Client: The target is a DUF7344 domain-containing protein from Natrialba: MDNWEGMFLDSVYDMLSETRCRYVLYHLNEVEETTVKELARVVTRREQDKPDEDNVTISLIHDHLPRLAGVGVIDYERANGTVETTDRFDPARETIERSKRTELEGGSSSTELTENR

The starting minibinder is: SREYAEAIERQLVRALANKQAGNDRNYKIALVVLEIGMEKLGDEEFQRELDRLLSAPATEEEVRRVIEMIRESLRARQ

Folding the sequences together gives this model.
Amino acid sequence: MDNWEGMFLDSVYDMLSETRCRYVLYHLNEVEETTVKELARVVTRREQDKPDEDNVTISLIHDHLPRLAGVGVIDYERANGTVETTDRFDPARETIERSKRTELEGGSSSTELTENR
Amino acid sequence: SREYAEAIERQLVRALANKQAGNDRNYKIALVVLEIGMEKLGDEEFQRELDRLLSAPATEEEVRRVIEMIRESLRARQ
């Protein structure tokens, strides 16, 4: 049991440390079920480098979604392009939300705003 | 247990390595994972230290000091 919990920490780090896996997880925390097409659109819009959506789709299909499925946090049906969360996703939800808040909100409130607030 | 403590040690190493490499994103991810892992241990001081590192900019030296302090505390608990 303790070894499983330790391996889970490693898995969560690995998933969140990869930008596209991280953005996939952020979206799945909101919707729980989606498609590869929708994920590619969301990830493309969120990445600051403005990647080519076709390239994002290819990487999701061949790299990121299989990896997340291998961890067991999603069910990925390649033939119909559907993705949904599993029960194993639930323990990671709080960590995913904290990561999102830290990354997208900068980890601070109004103190990083200009002095003329 | 020992395996869980070793997993926490790995996250401490990751946090420092990412900070040293200038990978601020992965550094913060390691801190978030550490915060969850330390929650099970129930140590309010460690949780507070990790929250501080996540909430404000920190130098590599500040990060190193906090990480080593946590590492030493984990060893003392065993």
């Amino acid at each position: 049991m303790d070894n499983w919990e330790g391996m889970f920490l490693d898995s969560v780090y690995d998933m969140l440390s990869e930008t596209r896996c991280r953005y996939v997880l952020y979206h799945l925390n909101e919707v729980e079920e989606t498609t590869v097409k929708e994920l590619a659109r969301v990830v493309t819009r969120r990445e600051q480098d403005k990647p080519d959506e076709d390239n994002v789709t290819i990487s999701l299909i061949h790299d990121h979604l299989p990896r997340l499925a291998g961890v067991g946090v999603i069910d990925y049906e390649r033939a119909n392009g559907t993705v949904e969360t599993t029960d194993r996703f639930d323990p990671a939800r709080e960590t995913i939300e904290r990561s999102k808040r830290t990354e997208l909100e900068g980890g601070s409130s109004s103190t990083e705003l200009t002095e003329n607030r | 247990s020992r395996e869980y403590a070793e997993a926490i040690e790995r996250q401490l190493v990751r946090a420092l390595a990412n900070k040293q490499a200038g990978n601020d994103r992965n550094y913060k991810i390691a801190l978030v994972v550490l915060e969850i892992g330390m929650e099970k241990l129930g140590d309010e001081e460690f949780q507070r230290e990790l929250d501080r590192l996540l909430s404000a900019p920190a130098t590599e030296e500040e990060v190193r000091r906090v990480i080593e302090m946590i590492r030493e505390s984990l060893r003392a608990r065993q």

Consultant: All structures and binding outcomes here are computed, with no experimental measurements behind them.

Client: The binder's Glu35, in helix 2, forms a salt bridge with the target's Arg98. Does Glu35Asp improve binding?

Consultant: No, it's predicted to be roughly neutral. Aspartate keeps the bridge and rests against Arg98, so a shorter acid apparently serves equally well. The starting design remains the running best.

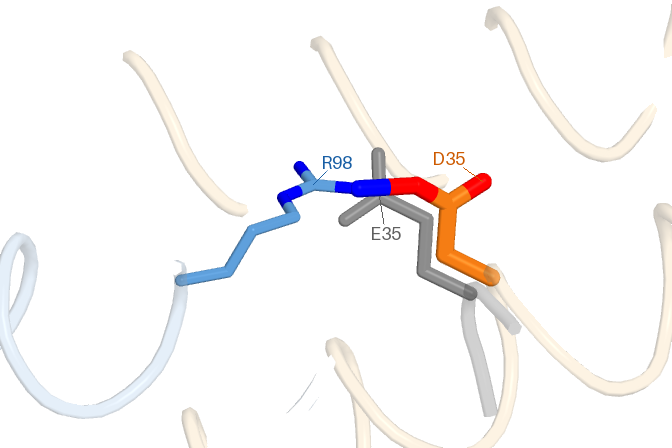
Glu35Asp beside Arg98, with the old side chain gray, the new one orange and target residues blue. Here and below, any dashes link polar atoms that lie close in one sampled model; the text goes by what most predictions agree on, which may be fewer bonds.

Client: Val32, on the same binder helix, packs against the target's Thr95 and Arg98. In which direction does Val32Ile push binding?

Consultant: Upward, in the prediction. Isoleucine keeps both contacts and reaches the target's Ser99, so its extra carbon probably fills spare room. This candidate becomes the running best.

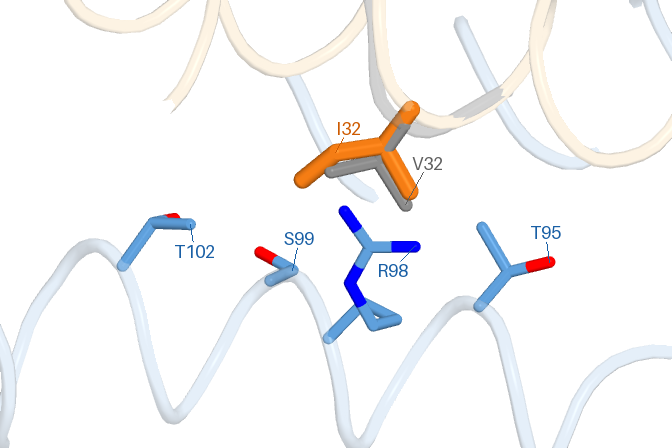
Val32Ile with the target's Thr95, Arg98 and Ser99.

Client: Back at the binder's Glu35, paired with the target's Arg98, does Glu35Tyr improve complementarity?

Consultant: No, predicted binding worsens. Tyrosine lies against Arg98 but cannot form a salt bridge. Since aspartate is tolerated, the negative charge seems to be what counts.

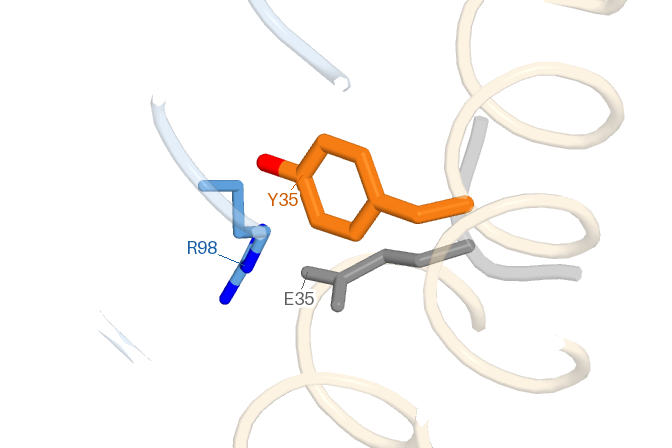
Glu35Tyr beside the target's Arg98.

Client: Ile29, in the binder's helix 2, sits against the target's Tyr13 and Leu16. Does Ile29Val improve binding?

Consultant: No, it's expected to make binding worse. Valine touches the same pair, but with one carbon fewer it probably fills this hydrophobic patch less snugly.

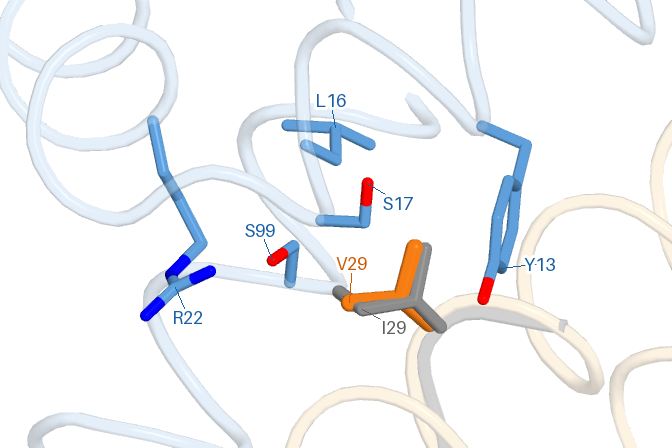
Ile29Val near the target's Tyr13 and Leu16.

Client: In helix 1, the binder's Arg14 bridges to the target's Asp10 and leans on its Tyr13. Which way does Arg14Val push binding?

Consultant: Downward, as modelled. The Tyr13 contact survives, but the salt bridge goes, and valine may offer too little in exchange.

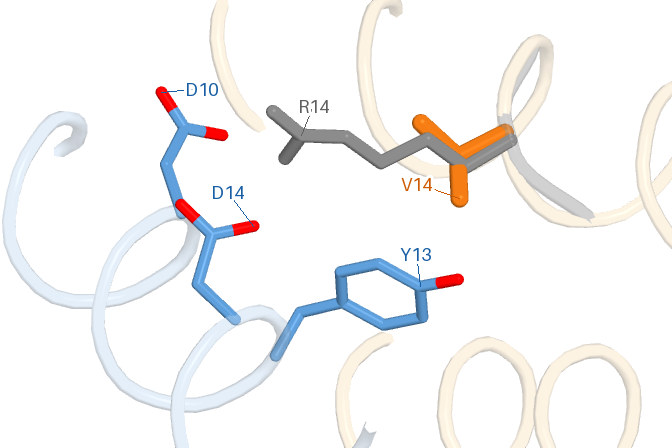
Arg14Val with the target's Asp10 and Tyr13.

Client: The binder's Ala30, in helix 2, also touches the target's Tyr13. Does Ala30Gln give a better fit?

Consultant: No, predicted binding worsens sharply. Glutamine still meets Tyr13, while the binder's Tyr4 loses the target's Leu9 and other contacts rearrange. There is probably too little room for a long side chain.

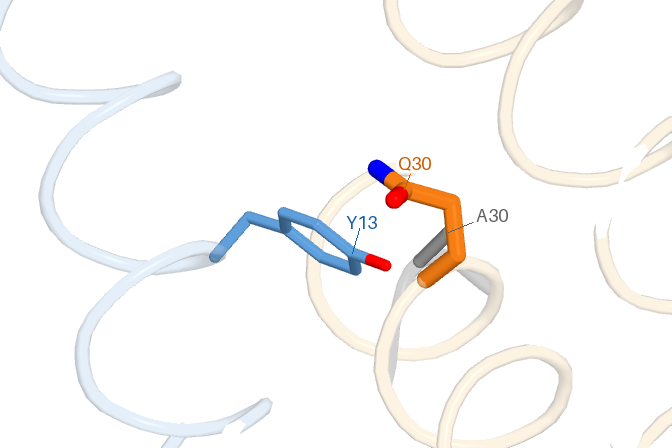
Ala30Gln against the target's Tyr13.

Client: Does Arg14Leu improve binding, replacing the binder arginine that contacts the target's Asp10 and Tyr13?

Consultant: No, the prediction is weaker binding. Like valine, leucine keeps Tyr13 and gives up Asp10, and its packing apparently doesn't cover the loss.

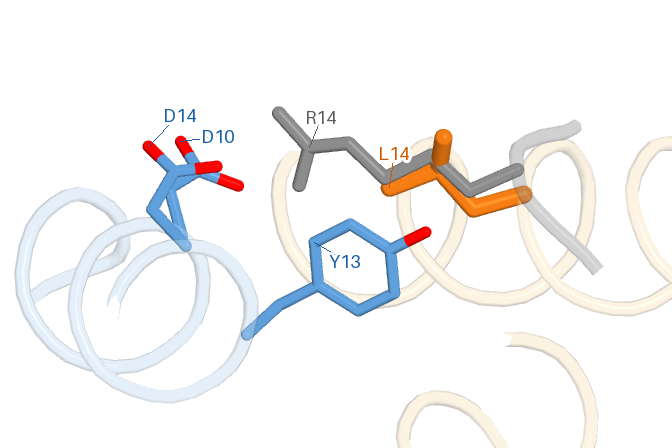
Arg14Leu near the target's Asp10 and Tyr13.

Client: Early in helix 1, the binder's Tyr4 covers the target's Glu5, Gly6 and Leu9. Where does Tyr4Asp push binding?

Consultant: Nowhere; predicted binding stays about level. Aspartate only grazes Glu5 and Gly6, which suggests the ring's contacts contribute little. The running best keeps tyrosine.

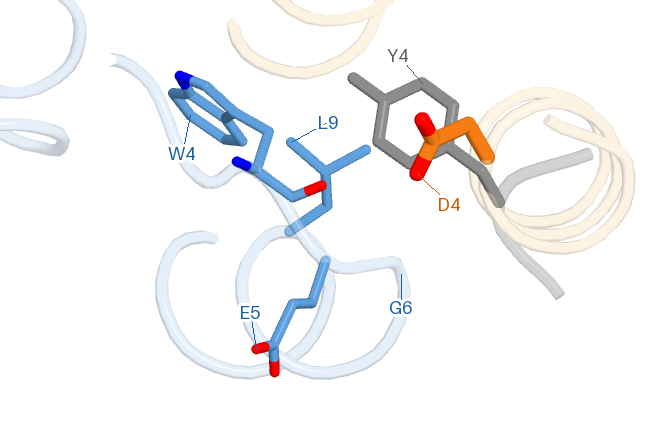
Tyr4Asp with the target's Glu5, Gly6 and Leu9.

Client: The binder's Glu39, in helix 2, lies near a like charge, the target's Glu94. Does Glu39Lys improve complementarity?

Consultant: No, computed binding is essentially unchanged, so the mutation isn't kept. Lysine does form a salt bridge with Glu94, but water may screen this pair enough that it matters little.

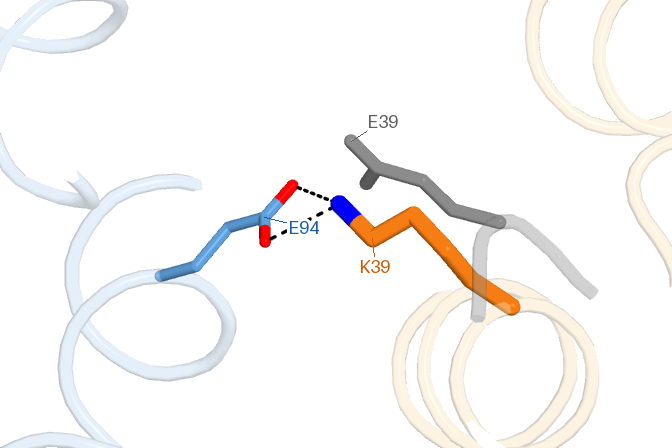
Glu39Lys beside the target's Glu94.

Client: Arg10, in the binder's helix 1, makes a salt bridge with the target's Asp10. Does Arg10Met improve binding?

Consultant: No, it's predicted to weaken it. Uncharged methionine hardly reaches Asp10. The binder's Arg14 gains a bridge to the target's Asp14, but that apparently doesn't compensate.

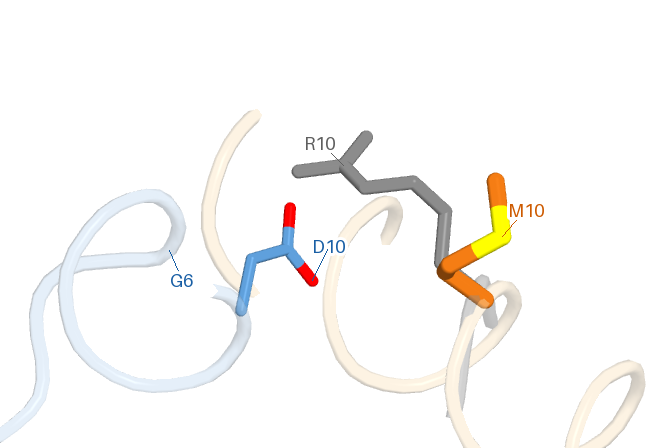
Arg10Met near the target's Gly6 and Asp10.

Client: In the running best, helix 2's Ile36 only brushes the target's Glu94 and Thr95. In which direction does Ile36Gln push binding?

Consultant: Neither, in the prediction. Glutamine touches the target's Leu9 and hydrogen-bonds to its Thr95 and the backbone of its Pro91. Those bonds may merely replace bonds to water. Isoleucine stays.

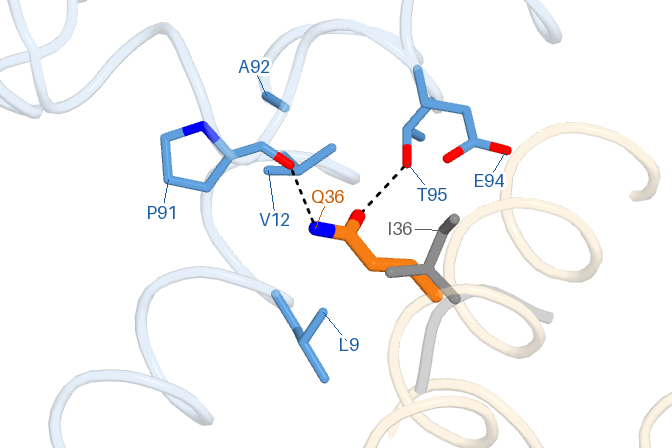
Ile36Gln among the target's Leu9, Pro91, Glu94 and Thr95.

Client: Does Ala30Phe improve complementarity where the binder's alanine meets the target's Tyr13?

Consultant: No, modelled binding falls steeply. Phenylalanine contacts the target's Tyr13 and Ser17, but the binder shifts: its Ile29 leaves Tyr13, and its Asp51 loses a salt bridge to the target's Arg98. As with glutamine, crowding is the likely cause.

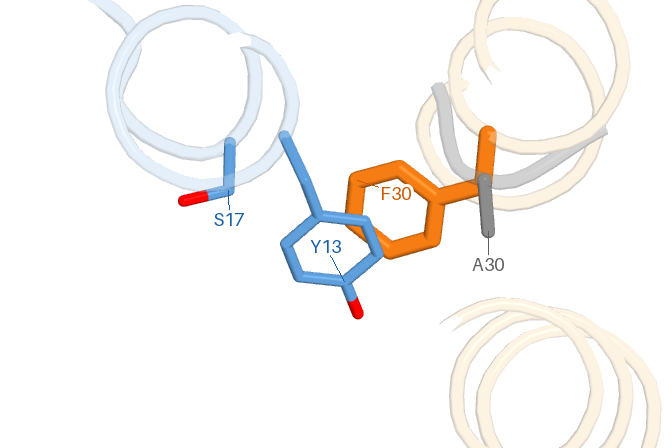
Ala30Phe with the target's Tyr13 and Ser17.

Client: The binder's Ile32 rests on the target's Thr95, Arg98 and Ser99. Does Ile32His improve binding?

Consultant: No, binding is expected to drop. Histidine keeps Arg98 and hydrogen-bonds to the target's Thr102, but loses Thr95 and Ser99, and the binder's Asp51 bridge goes too. A flat, polar ring seems to fit less well than a branched hydrocarbon.

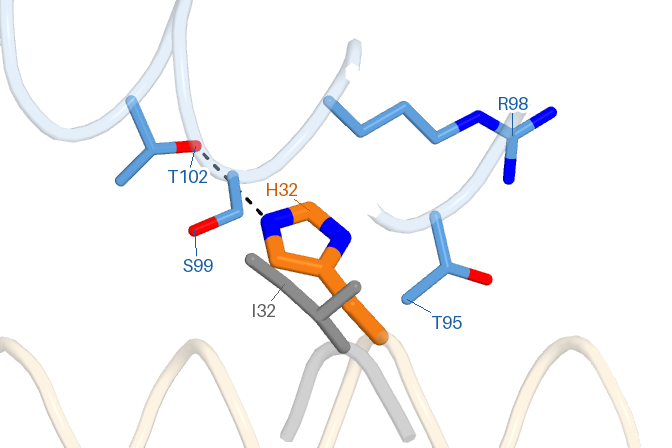
Ile32His among the target's Thr95, Arg98, Ser99 and Thr102.

Client: Val33, next along the binder helix, packs against the target's Leu9 and Tyr13. Which way does Val33Ala push binding?

Consultant: Far downward, by prediction. Alanine loses Tyr13 and only skims the target's Leu9 and Val12. Removing two methyl groups probably leaves a gap in the hydrophobic center of the interface.

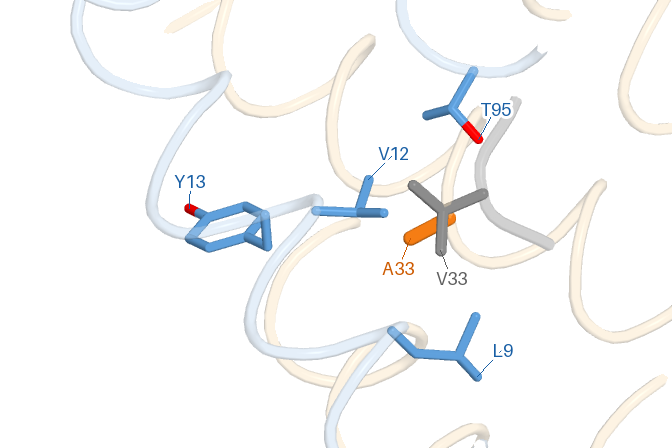
Val33Ala near the target's Leu9, Val12 and Tyr13.

Client: The binder's Lys40, in helix 2, makes slight contact with the target's Glu5. Does Lys40Arg give a better fit?

Consultant: No, predicted binding is about the same. Arginine settles against the target's Phe8, but this position may be too peripheral to matter. Lysine stays.

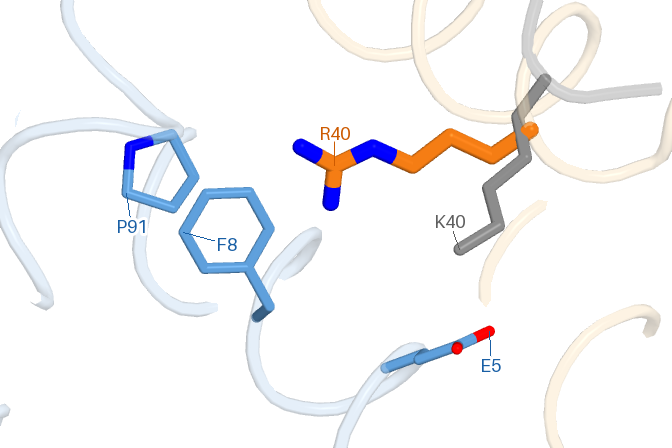
Lys40Arg with the target's Glu5 and Phe8.

Client: Does Ile36Ser improve binding, changing the binder residue that lightly touches the target's Glu94 and Thr95?

Consultant: No, it's computed to be roughly neutral and isn't carried forward. Serine contacts the target's Trp4 and hydrogen-bonds to Thr95. Together with glutamine, it suggests a position tolerant of different sizes and polarities.

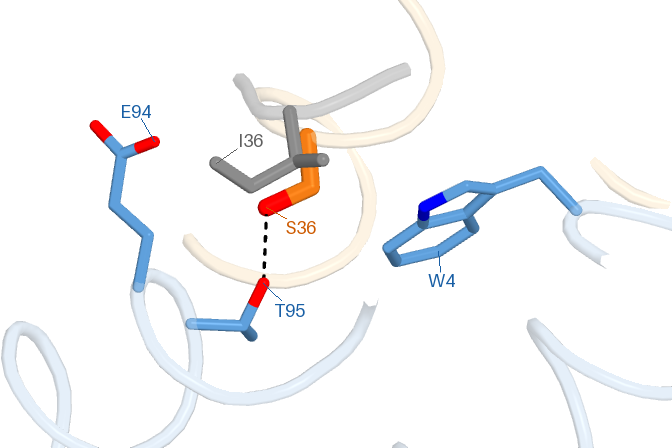
Ile36Ser near the target's Trp4, Glu94 and Thr95.

Client: Asn18, in the binder's helix 1, hydrogen-bonds to the target's Tyr13. In which direction does Asn18Tyr push binding?

Consultant: Steeply downward, as modelled. The hydrogen bond disappears, the new ring scarcely meets Tyr13, and the binder's Asn26 loses the target's Ser17. A compact polar group probably suits this spot better.

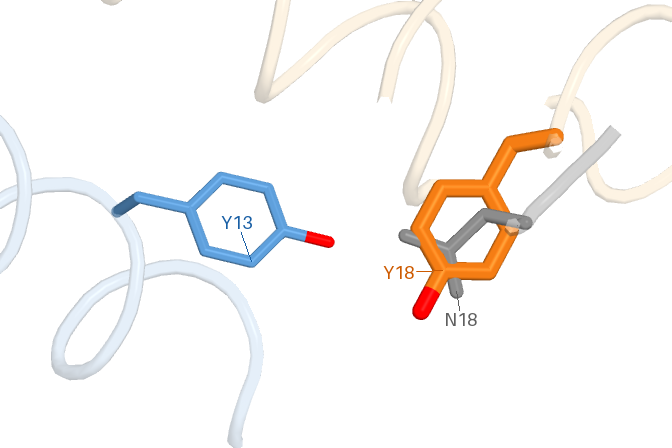
Asn18Tyr beside the target's Tyr13.

Client: Arg25, in the binder's helix 2, hydrogen-bonds to the target's Thr102 and packs against its Glu103 and positively charged Arg22. Does Arg25Met improve complementarity?

Consultant: Yes, predicted binding improves. Methionine packs against all three, and the binder's Lys28 and Ile29 gain the target's Thr102 and Ser99, respectively. Relief from repulsion by Arg22 likely outweighs the lost hydrogen bonds. This candidate becomes the running best.

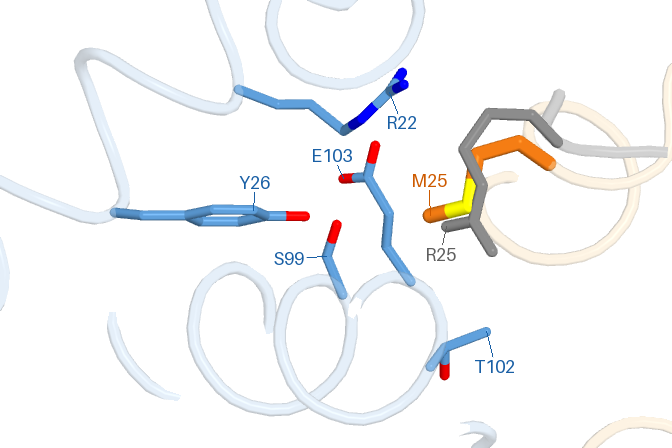
Arg25Met among the target's Arg22, Thr102 and Glu103.

Client: The binder's Arg14 still contacts the target's Asp10 and Tyr13. Does Arg14Ile improve binding?

Consultant: No, it's predicted to be roughly neutral, so arginine stays. Isoleucine keeps Tyr13 and loses the bridge, as valine and leucine do. The contacts don't explain why it fares better; its shape or the presence of Met25 could be responsible.

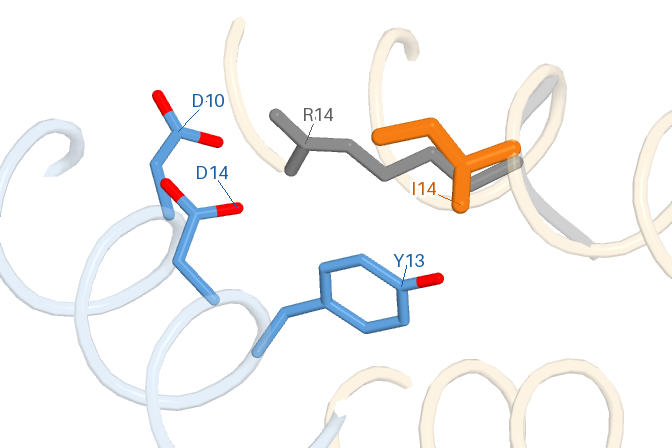
Arg14Ile with the target's Asp10 and Tyr13.

Client: Which design is best overall?

Consultant: The one carrying Val32Ile and Arg25Met. It is predicted to bind far better than the starting design, with a confidently modelled interface.

Its sequence is: SREYAEAIERQLVRALANKQAGNDMNYKIALIVLEIGMEKLGDEEFQRELDRLLSAPATEEEVRRVIEMIRESLRARQ

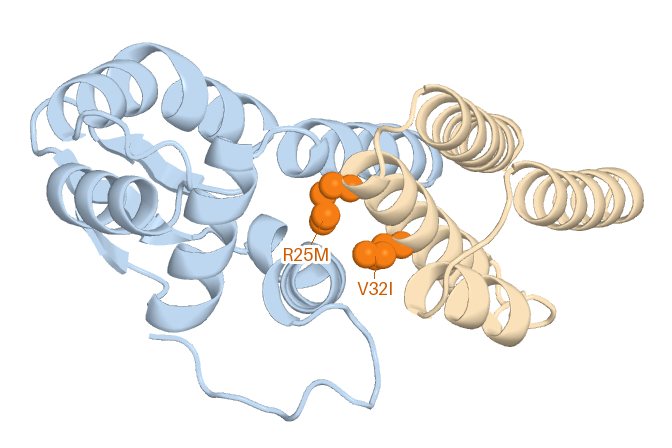
The final complex, with the target pale blue, the binder pale orange and the mutated side chains as orange spheres.

Client: What does this target want from a binder?

Consultant: The predictions favor close hydrophobic packing from helix 2. The binder's Ile29 and Val33 cover the target's Leu9, Tyr13 and Leu16, and shrinking either is unfavorable. Binder position 30 does best as a small alanine against Tyr13. Position 32 prefers isoleucine against the target's Thr95 and Arg98, and position 25 prefers uncharged methionine to arginine beside the target's Arg22.

Around that center, they favor keeping the binder's Asn18 for its hydrogen bond to Tyr13, its Arg10 opposite the target's Asp10, and an acid at position 35 opposite Arg98. Binder position 14 does well with arginine, though the isoleucine candidate suggests its bridge isn't indispensable. Binder positions 4, 36, 39 and 40 tolerate the mutations tried, without gain. The largest predicted penalties, and so the main things to avoid, come from enlarging the binder's Ala30, trimming its Val33 or replacing its Asn18 with a bulky ring.